# Side-chain changes in a nanobody designed against a DUF1349 protein

The target was a DUF1349 domain-containing protein, possibly represented here by a single domain. Its site combined strands and loops bearing aromatic, aliphatic, acidic and other polar side chains.

Target sequence: MDWYNEPAEWSETDDRLTVAVEGDTDFWRHTLHDFVADDAHFYHRDVSGDFTATVKLTGDYAAQYDQAGLMVREDETTWVKCGVELLDGVQQAGAVITRDASDWSVLPLAEDPDSVWIQVERIGSAVEVSYSLDGEAFMLLRQGYLSDAETLRVGPMAAAPQGEGFEVVFENFSVT

Starting nanobody sequence: EVQLVESGGGLVQAGGSLRLSCVASGIDVSLLWPAWYRQPPGNERDWVATILGKKTSYADSVKGRFTVSRDNAKNTLYLQMNSLEPEDTATYYCWDFDRNIWGQGTLVTVSS

A model of the two together, with the target as the first chain:
């Protein structure tokens, strides 16, 4: 596992990754703003073929757009980020599929959950994003085309586009 | 109710400067991902500038001449426009990404 944009403070023990997410960080391309940011944190490894990646998220989301989850990435122009994102004080299940330009979906989560599970599945050229509030029942959020590339980078992702940063814990990150 | 209200438009000679303001109400400006757009007479709205956190981005046609900024204490977004050209003549709009909310616009006319 390697970092793309390594955070100044992080630790990993067993199946727990703790990250101090740095402020003024994002992954976004063009849509509605013609704005590009590629300086948020991504902890990754190479995975070939089809896969399912899953992680439990526990984030101290505080500012607008504070976010954490999973990324599947070919290069700077082709990636998906998915997970939890804070909008107007409400945690959202969210996904951004980027192919030159970013395409954003969000769904408000009820009852301000303490933890959320995020799952991203690669099926051929497509990705499918799901979330769970209990780690057992997964709800489909988004399906879309991503890439024909044989090998993609996969792993935990976090960003704090507007705020000063926050802490997130990733537990039991797995790729099968 | 969330509202955005632009001001500061007017008539200016080529080479001059103006500062536009966009005052947010019903929400803190720190919760917005705002942009400036402009609509030249008889044309579509074009993106001009955006700010997110400390990051800014500009259309090629205004780079080096325009500066976007935010003042959280005044709940206001600004567009500083320098070295104005007749082609900058447009109605300028403030817009929020999340809510797809537009202000009423403020007219800028640049005379040669």
């Amino acid at each position: 596992m390697d970092w793309y944009n390594e955070p100044a403070e992080w630790s990993e023990t067993d199946d727990r990754l703790t990250v101090a997410v740095e402020g003024d960080t994002d992954f976004w391309r063009h849509t509605l703003h013609d704005f590009v940011a590629d300086d948020a944190h991504f902890y990754h490894r190479d995975v070939s073929g089809d896969f399912t990646a899953t992680v439990k998220l526990t984030g101290d989301y505080a500012a607008q757009y504070d976010q954490a989850g999973l990324m599947v990435r070919e290069d700077e122009t082709t990636w998906v980020k998915c997970g939890v994102e804070l909008l107007d004080g409400v945690q959202q299940a969210g996904a951004v599929i980027t192919r030159d330009a970013s395409d954003w979906s969000v769904l408000p989560l009820a009852e301000d959950p303490d933890s959320v599970w995020i799952q991203v599945e690669r099926i051929g050229s497509a990705v499918e994003v799901s979330y769970s509030l209990d780690g057992e029942a997964f709800m489909l959020l988004r399906q879309g085309y991503l890439s024909d590339a044989e090998t993609l980078r996969v792993g935990p992702m976090a960003a704090a586009p507007q705020g000063e940063g926050f802490e997130v814990v990733f537990e039991n990150f797995s790729v099968t | 109710e969330v509202q955005l209200v632009e001001s500061g438009g007017g008539l200016v000679q080529a080479g001059g400067s103006l500062r536009l303001s966009c005052v947010a109400s019903g929400i803190d400006v720190s919760l917005l991902w705002p942009a400036w757009y402009r609509q030249p007479p008889g044309n579509e709205r074009d993106w001009v500038a955006t700010i997110l956190g400390k990051k800014t981005s500009y259309a090629d046609s205004v780079k080096g001449r325009f500066t976007v900024s935010r003042d959280n204490a005044k709940n206001t977004l600004y567009l500083q426009m320098n070295s104005l050209e007749p082609e900058d003549t447009a109605t300028y709009y403030c817009w929020d990404f999340d809510r797809n909310i537009w202000g009423q616009g403020t007219l800028v006319t640049v005379s040669s």

All structures and outcomes described here were computed, and none rests on a binding measurement. Residues are numbered sequentially along each chain, not by an antibody scheme, and belong to the nanobody unless marked as the target's.

In the starting model, CDR1 reached target Q64, Y65 and Q162, CDR2 lay against target D24 and F35, and CDR3 met target W28, D88 and W104. Framework residues contacted the target loop around H33. Each variant was made from, and compared with, the working design, meaning the best design up to that point.

## 1. W33H and S57I

W33 in CDR1, which rested against target W28, H33, F35 and Y65, became histidine. Framework S57, which touched target F35 and hydrogen-bonded to the backbone of target D34, became isoleucine. The pair was computed to be highly unfavorable and was dropped. No reliable placement of the nanobody emerged, so contacts could not show which change was responsible.

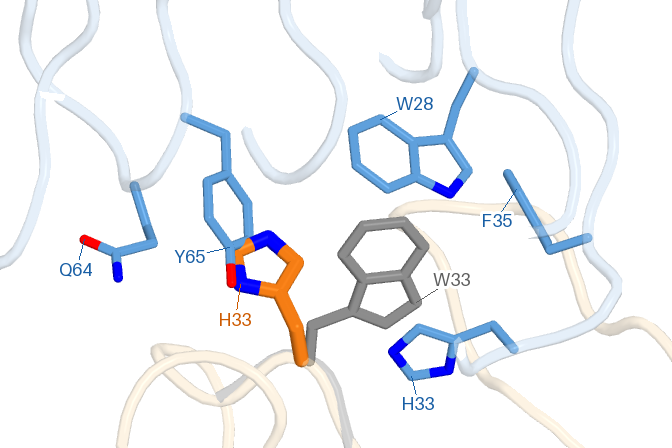
W33H laid onto the earlier design's pose, with the old side chain gray, the new one orange, and target W28, H33, F35, Q64 and Y65 blue. These views use one predicted model apiece and draw its polar contacts as dashes; some don't hold up in repeat predictions, and the text doesn't count them.

## 2. W33M

W33 alone was changed to methionine, amid target W28, H33, F35 and Y65. The modelled interaction got weaker, and tryptophan stayed. Methionine reached only target Y65, while Y37 and W47 lost their hydrogen bonds to the target backbone. A flexible chain apparently could not span the aromatic cluster as the broad indole ring had.

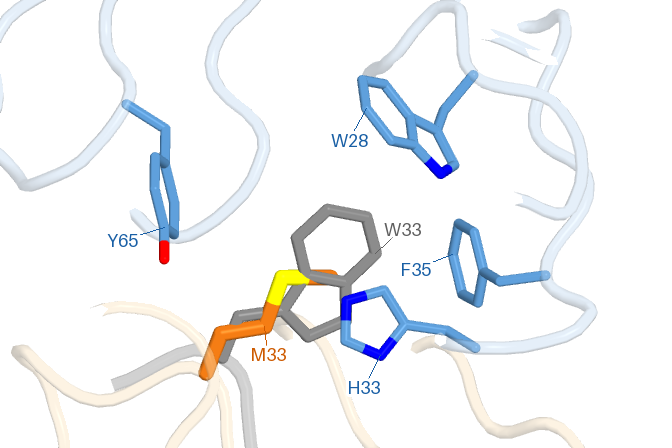
W33M among target W28, H33, F35 and Y65.

## 3. S57Y

Tyrosine replaced S57, the framework residue that contacted target F35 and the backbone of target D34. By the model, this variant was more likely to bind, and it became the working design. Y57 gave up the hydrogen bond but lay against target F35, which now met W47 instead of L52 and K55. W33 also gained a hydrogen bond to target H33, although W47 lost its own. More aromatic surroundings for the target phenylalanine may have outweighed the losses.

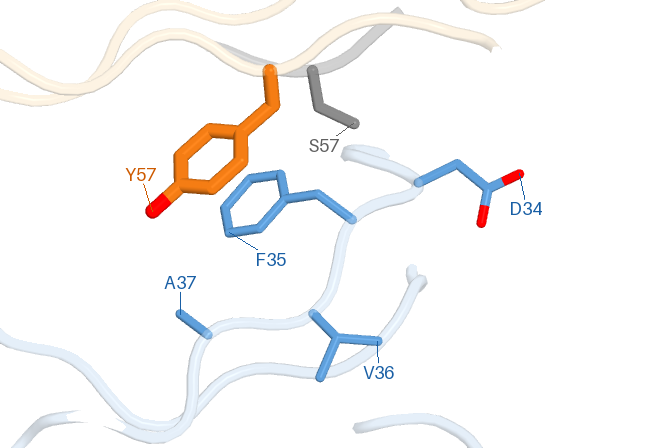
S57Y beside target D34, F35, V36 and A37.

## 4. W33T

W33, still within the target's aromatic cluster and now hydrogen-bonded to target H33, was changed to threonine. The modelled interaction became much weaker, and the variant was set aside. T33 offered only a hydrogen bond to target Y65, and L31 lost contact with target Q64. A small polar group probably could not compensate for so much lost ring surface.

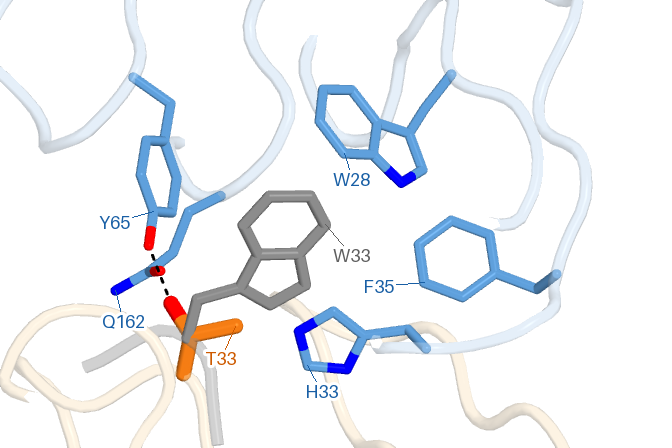
W33T with target W28, H33, F35, Y65 and Q162.

## 5. G53S

G53 in CDR2, which only grazed target D24, P161 and Q162, became serine. This change was computed to be very unfavorable and was not kept. The model gave no trustworthy pose to explain it. Glycine may have allowed a backbone shape or a close approach that a side chain obstructed.

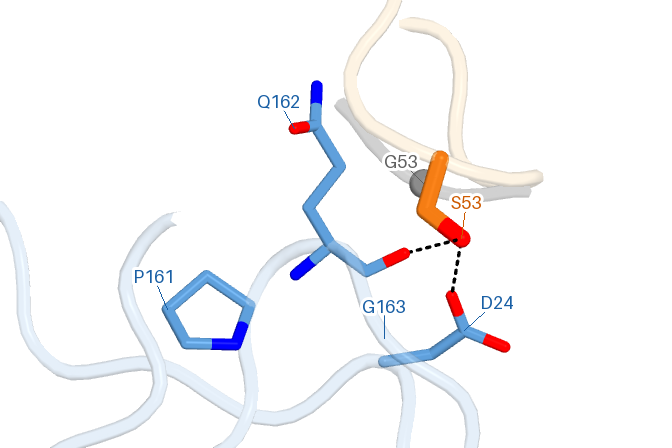
G53S near target D24, P161, Q162 and G163.

## 6. L32P and Y57S

Proline replaced L32 in CDR1, whose side chain brushed target Y65 and Q162, while Y57, lying on target F35, reverted to serine. The model rated the variant less likely to bind, so neither change was retained. P32 pressed against target Q64, Y65 and Q162, and S57 bonded to the target backbone, but S30 and L31 lost their backbone hydrogen bonds. Undoing variant 3 probably contributed, and proline may also have distorted CDR1.

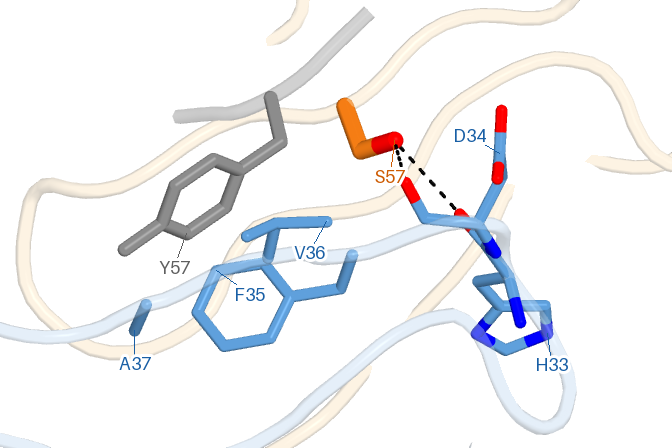
Y57S alongside target H33, D34, F35, V36 and A37.

## 7. L31E

L31 in CDR1 leaned on target Q64 and hydrogen-bonded to it through the backbone. With glutamate in its place, the modelled interaction was far weaker, and leucine was retained. E31 lost those contacts and merely skimmed target Q162, while K54 lost a salt bridge to target E164. Leaving target Q64 was a likely cost, perhaps compounded by bringing negative charge to an acidic site.

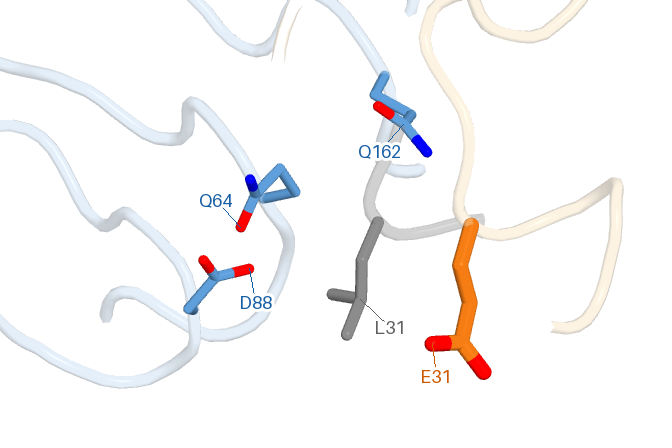
L31E with target Q64, D88 and Q162.

## 8. Y57L

Y57, the framework partner of target F35, was changed to leucine. Binding became much less likely, by the model, and the working design stood. The variant could not be placed with confidence, leaving no contacts to interpret. Since serine had supported a pose here, hydrophobicity alone did not seem to be what the position needed.

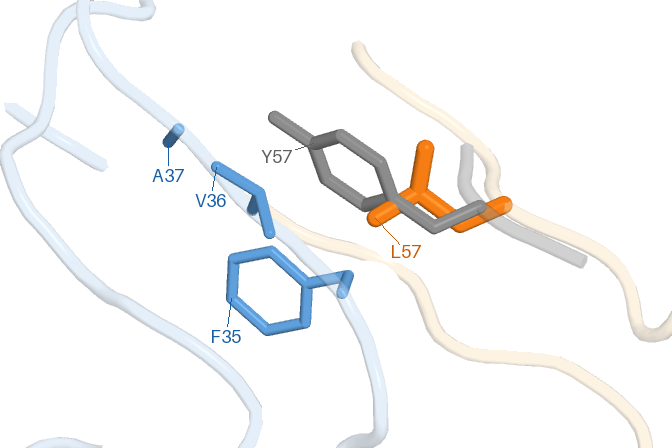
Y57L next to target F35, V36 and A37.

## 9. F97L

F97 in CDR3, nestled among target W28, L32, H33 and W104, became leucine. The computed effect was strongly unfavorable, and the change was discarded. Leucine kept the other partners but no longer reached target W28, and new contacts from W33 to target Y65 and W104 did not compensate. The pocket appeared to need the reach and flat face of a ring.

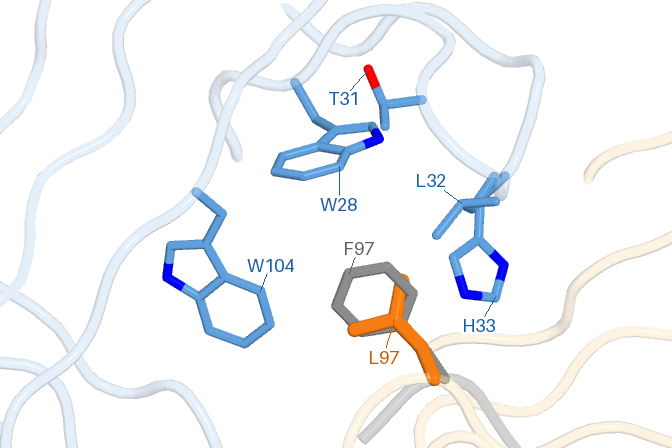
F97L among target W28, T31, L32, H33 and W104.

## 10. K55A

Alanine replaced K55 in CDR2, which formed a salt bridge with target D39 and lay along target D24, bonding to its backbone. The modelled interaction weakened, so lysine remained. A55 scarcely reached target D24, and the bridge from K54 to target E164 also disappeared. This acidic patch presumably favored a long, positively charged side chain.

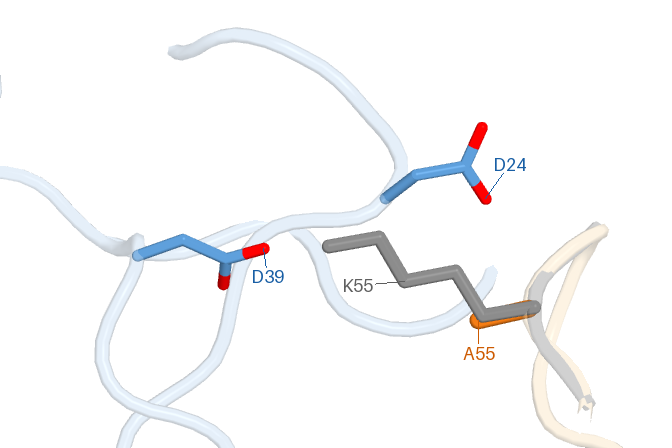
K55A beside target D24 and D39.

## 11. L32F and L52I

L32, in light contact with target Y65 and Q162, became phenylalanine, and L52 in CDR2, set against target Y65, P161 and Q162, became isoleucine. Together they were computed to be highly unfavorable, and both were dropped. Each new residue kept its predecessor's partners, so local contacts did not explain the result. Elsewhere, L31 stopped packing against target Q64 and F97 against target W28, suggesting a wider shift that could not be assigned to either change.

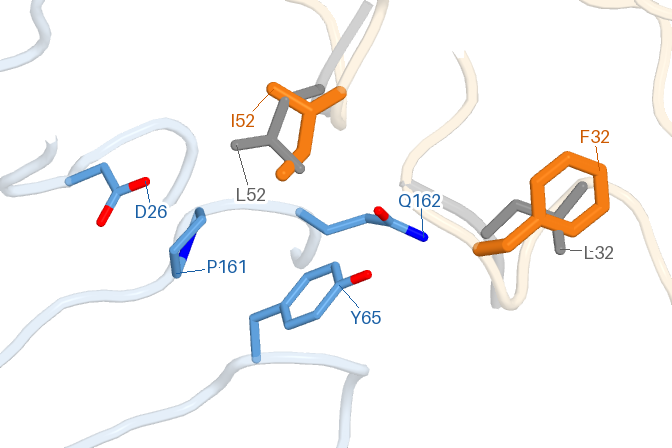
L52I and L32F with target D26, Y65, P161 and Q162.

## 12. F97V

Valine took the place of F97 against target W28, L32, H33 and W104. By the model, the variant was far less likely to bind, and phenylalanine stayed. V97 touched only target H33, which W95 in turn ceased to contact. As with leucine, a smaller aliphatic group probably left the pocket underfilled.

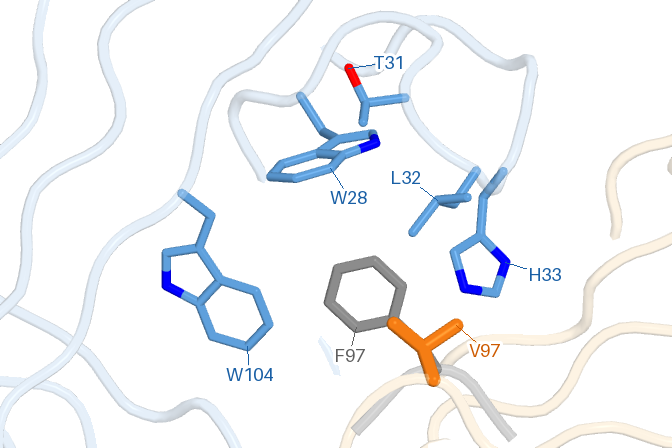
F97V among target W28, T31, L32, H33 and W104.

## 13. L31N

L31, with its packing and backbone hydrogen bond to target Q64, was changed to asparagine. A weaker modelled interaction followed, leaving the working design unchanged. N31 made only glancing contact with target Q64 and Q162. That a neutral residue also fell short, though less severely than glutamate, suggested that the lost contact mattered apart from charge.

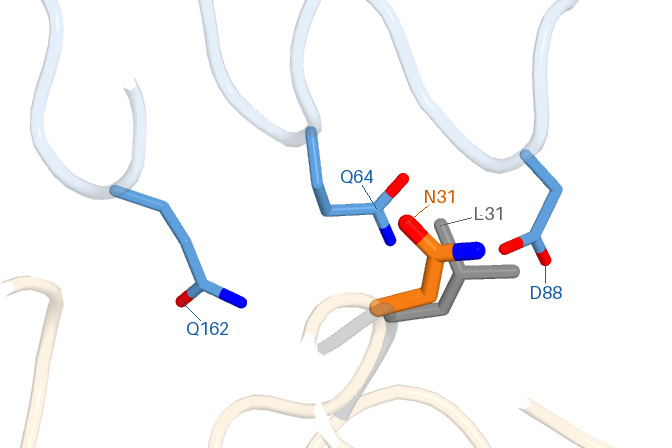
L31N near target Q64, D88 and Q162.

## 14. L31F and D98F

Phenylalanine replaced both L31, the partner of target Q64, and D98 in CDR3, which hydrogen-bonded to target Q64 and Y65. The combination was computed to be unfavorable and was not carried forward. F31 still touched target Q64 but lacked the backbone bond, while F98 lay against target L87, D88 and W104. The new packing may not have repaid the lost hydrogen bonds, although neither change was tested alone.

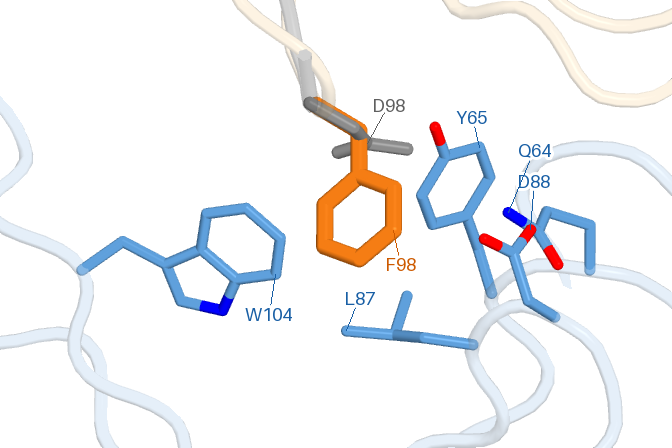
D98F with target Q64, Y65, L87, D88 and W104.

## 15. W33Y

W33, in contact with target W28, H33, F35 and Y65, became tyrosine. The modelled interaction got much weaker, and tryptophan was again retained. Y33 touched target H33 and Y65 but lost target W28 and F35, along with the hydrogen bonding to target H33. Aromatic character alone seemed insufficient without the size and shape of the indole.

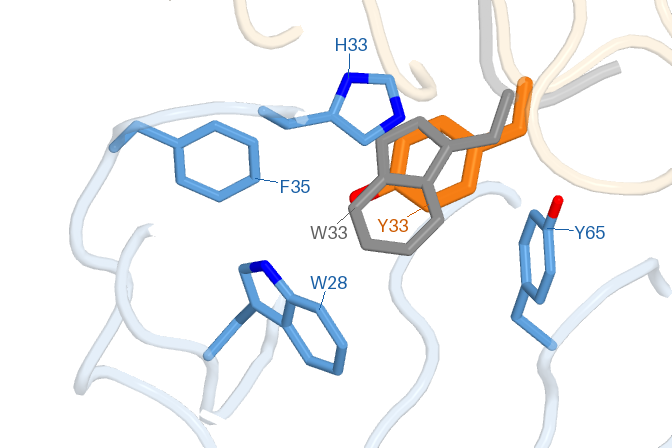
W33Y among target W28, H33, F35 and Y65.

## 16. L52Q

Glutamine replaced L52, which sat against target Y65, P161 and Q162. The change was computed to be favorable and joined Y57 in the working design. Q52 left target Y65, kept the other partners and formed a hydrogen bond to target D26. Its amide supplied a donor that leucine lacked, plausibly outweighing a lost hydrogen bond from W33 to target H33 and a closer approach of D98 to the like-charged target D88.

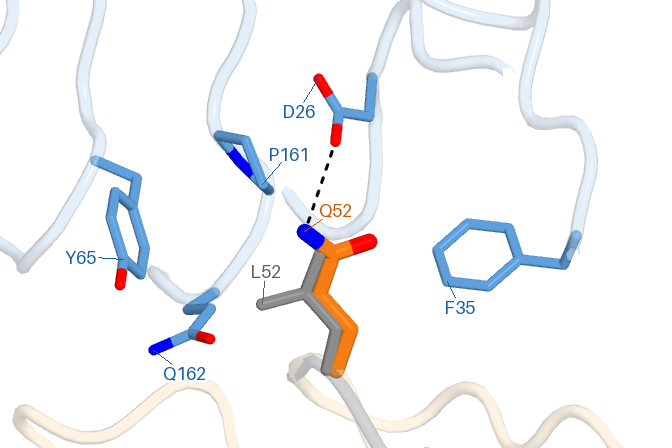
L52Q with target D26, F35, Y65, P161 and Q162.

## 17. K54R and D98Y

K54 in CDR2, which touched target D24 and bonded to it through the backbone, became arginine. D98, now bonded to target Y65, touching target W104 and close to target D88, became tyrosine. The modelled interaction got stronger, and both changes were kept. R54 added a salt bridge to target D24, and Y98 traded its hydrogen bond for packing across target L87, D88 and W104, while Q52 lost contact with target Q162. Better charge pairing, relief of repulsion and broader packing could each have helped, but their shares were not separated.

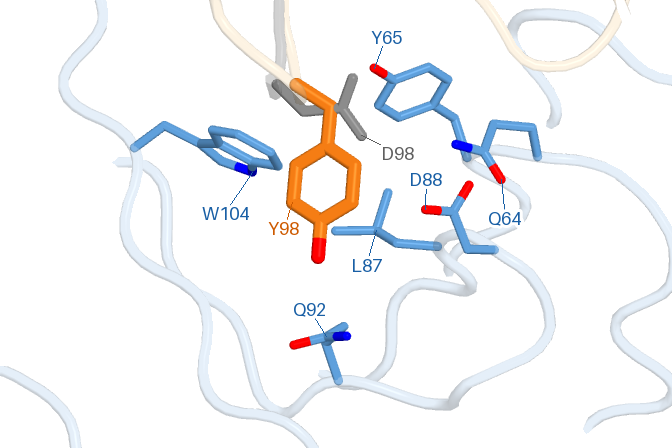
D98Y beside target Q64, Y65, L87, D88, Q92 and W104.

## The resulting design and the target's preferences

The best design overall carried L52Q, K54R, S57Y and D98Y. By the model, it was far more likely to bind than the starting nanobody, and its interface was predicted with confidence.

Final nanobody sequence: EVQLVESGGGLVQAGGSLRLSCVASGIDVSLLWPAWYRQPPGNERDWVATIQGRKTYYADSVKGRFTVSRDNAKNTLYLQMNSLEPEDTATYYCWDFYRNIWGQGTLVTVSS

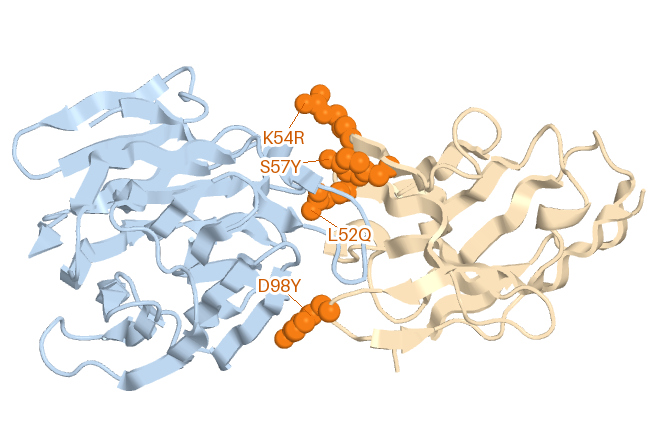
The whole final complex, with the target pale blue, the binder pale orange and the side chains that differ from the start as orange spheres.

The predictions favored a large aromatic core, with W33 spanning target W28, H33, F35 and Y65, and F97 filling the space among target W28, L32, H33 and W104. Y37, W47, T50 and W95 supported this core but were never varied. Beside target F35, tyrosine at position 57 was preferred to serine and, by a wide margin, to leucine.

Around the core, the model favored chemistry that complemented the target's acids: a hydrogen-bond donor at position 52 for target D26, and a long basic side chain at 55 for target D39. Arginine at 54, facing target D24, and neutral tyrosine at 98, facing target D88, were favored as a pair. Leucine at 31 best preserved the contacts with target Q64, and glycine was preferred to serine at 53.

The predictions argued against smaller side chains at 33 and 97, polar or acidic residues at 31, and truncating K55. Proline and phenylalanine at 32 appeared only in unfavorable pairs, so the case against them was less direct. Overall, the model favored keeping the aromatic core and the CDR1 backbone contacts intact while matching the surrounding side chains to the target's rings and negative charges.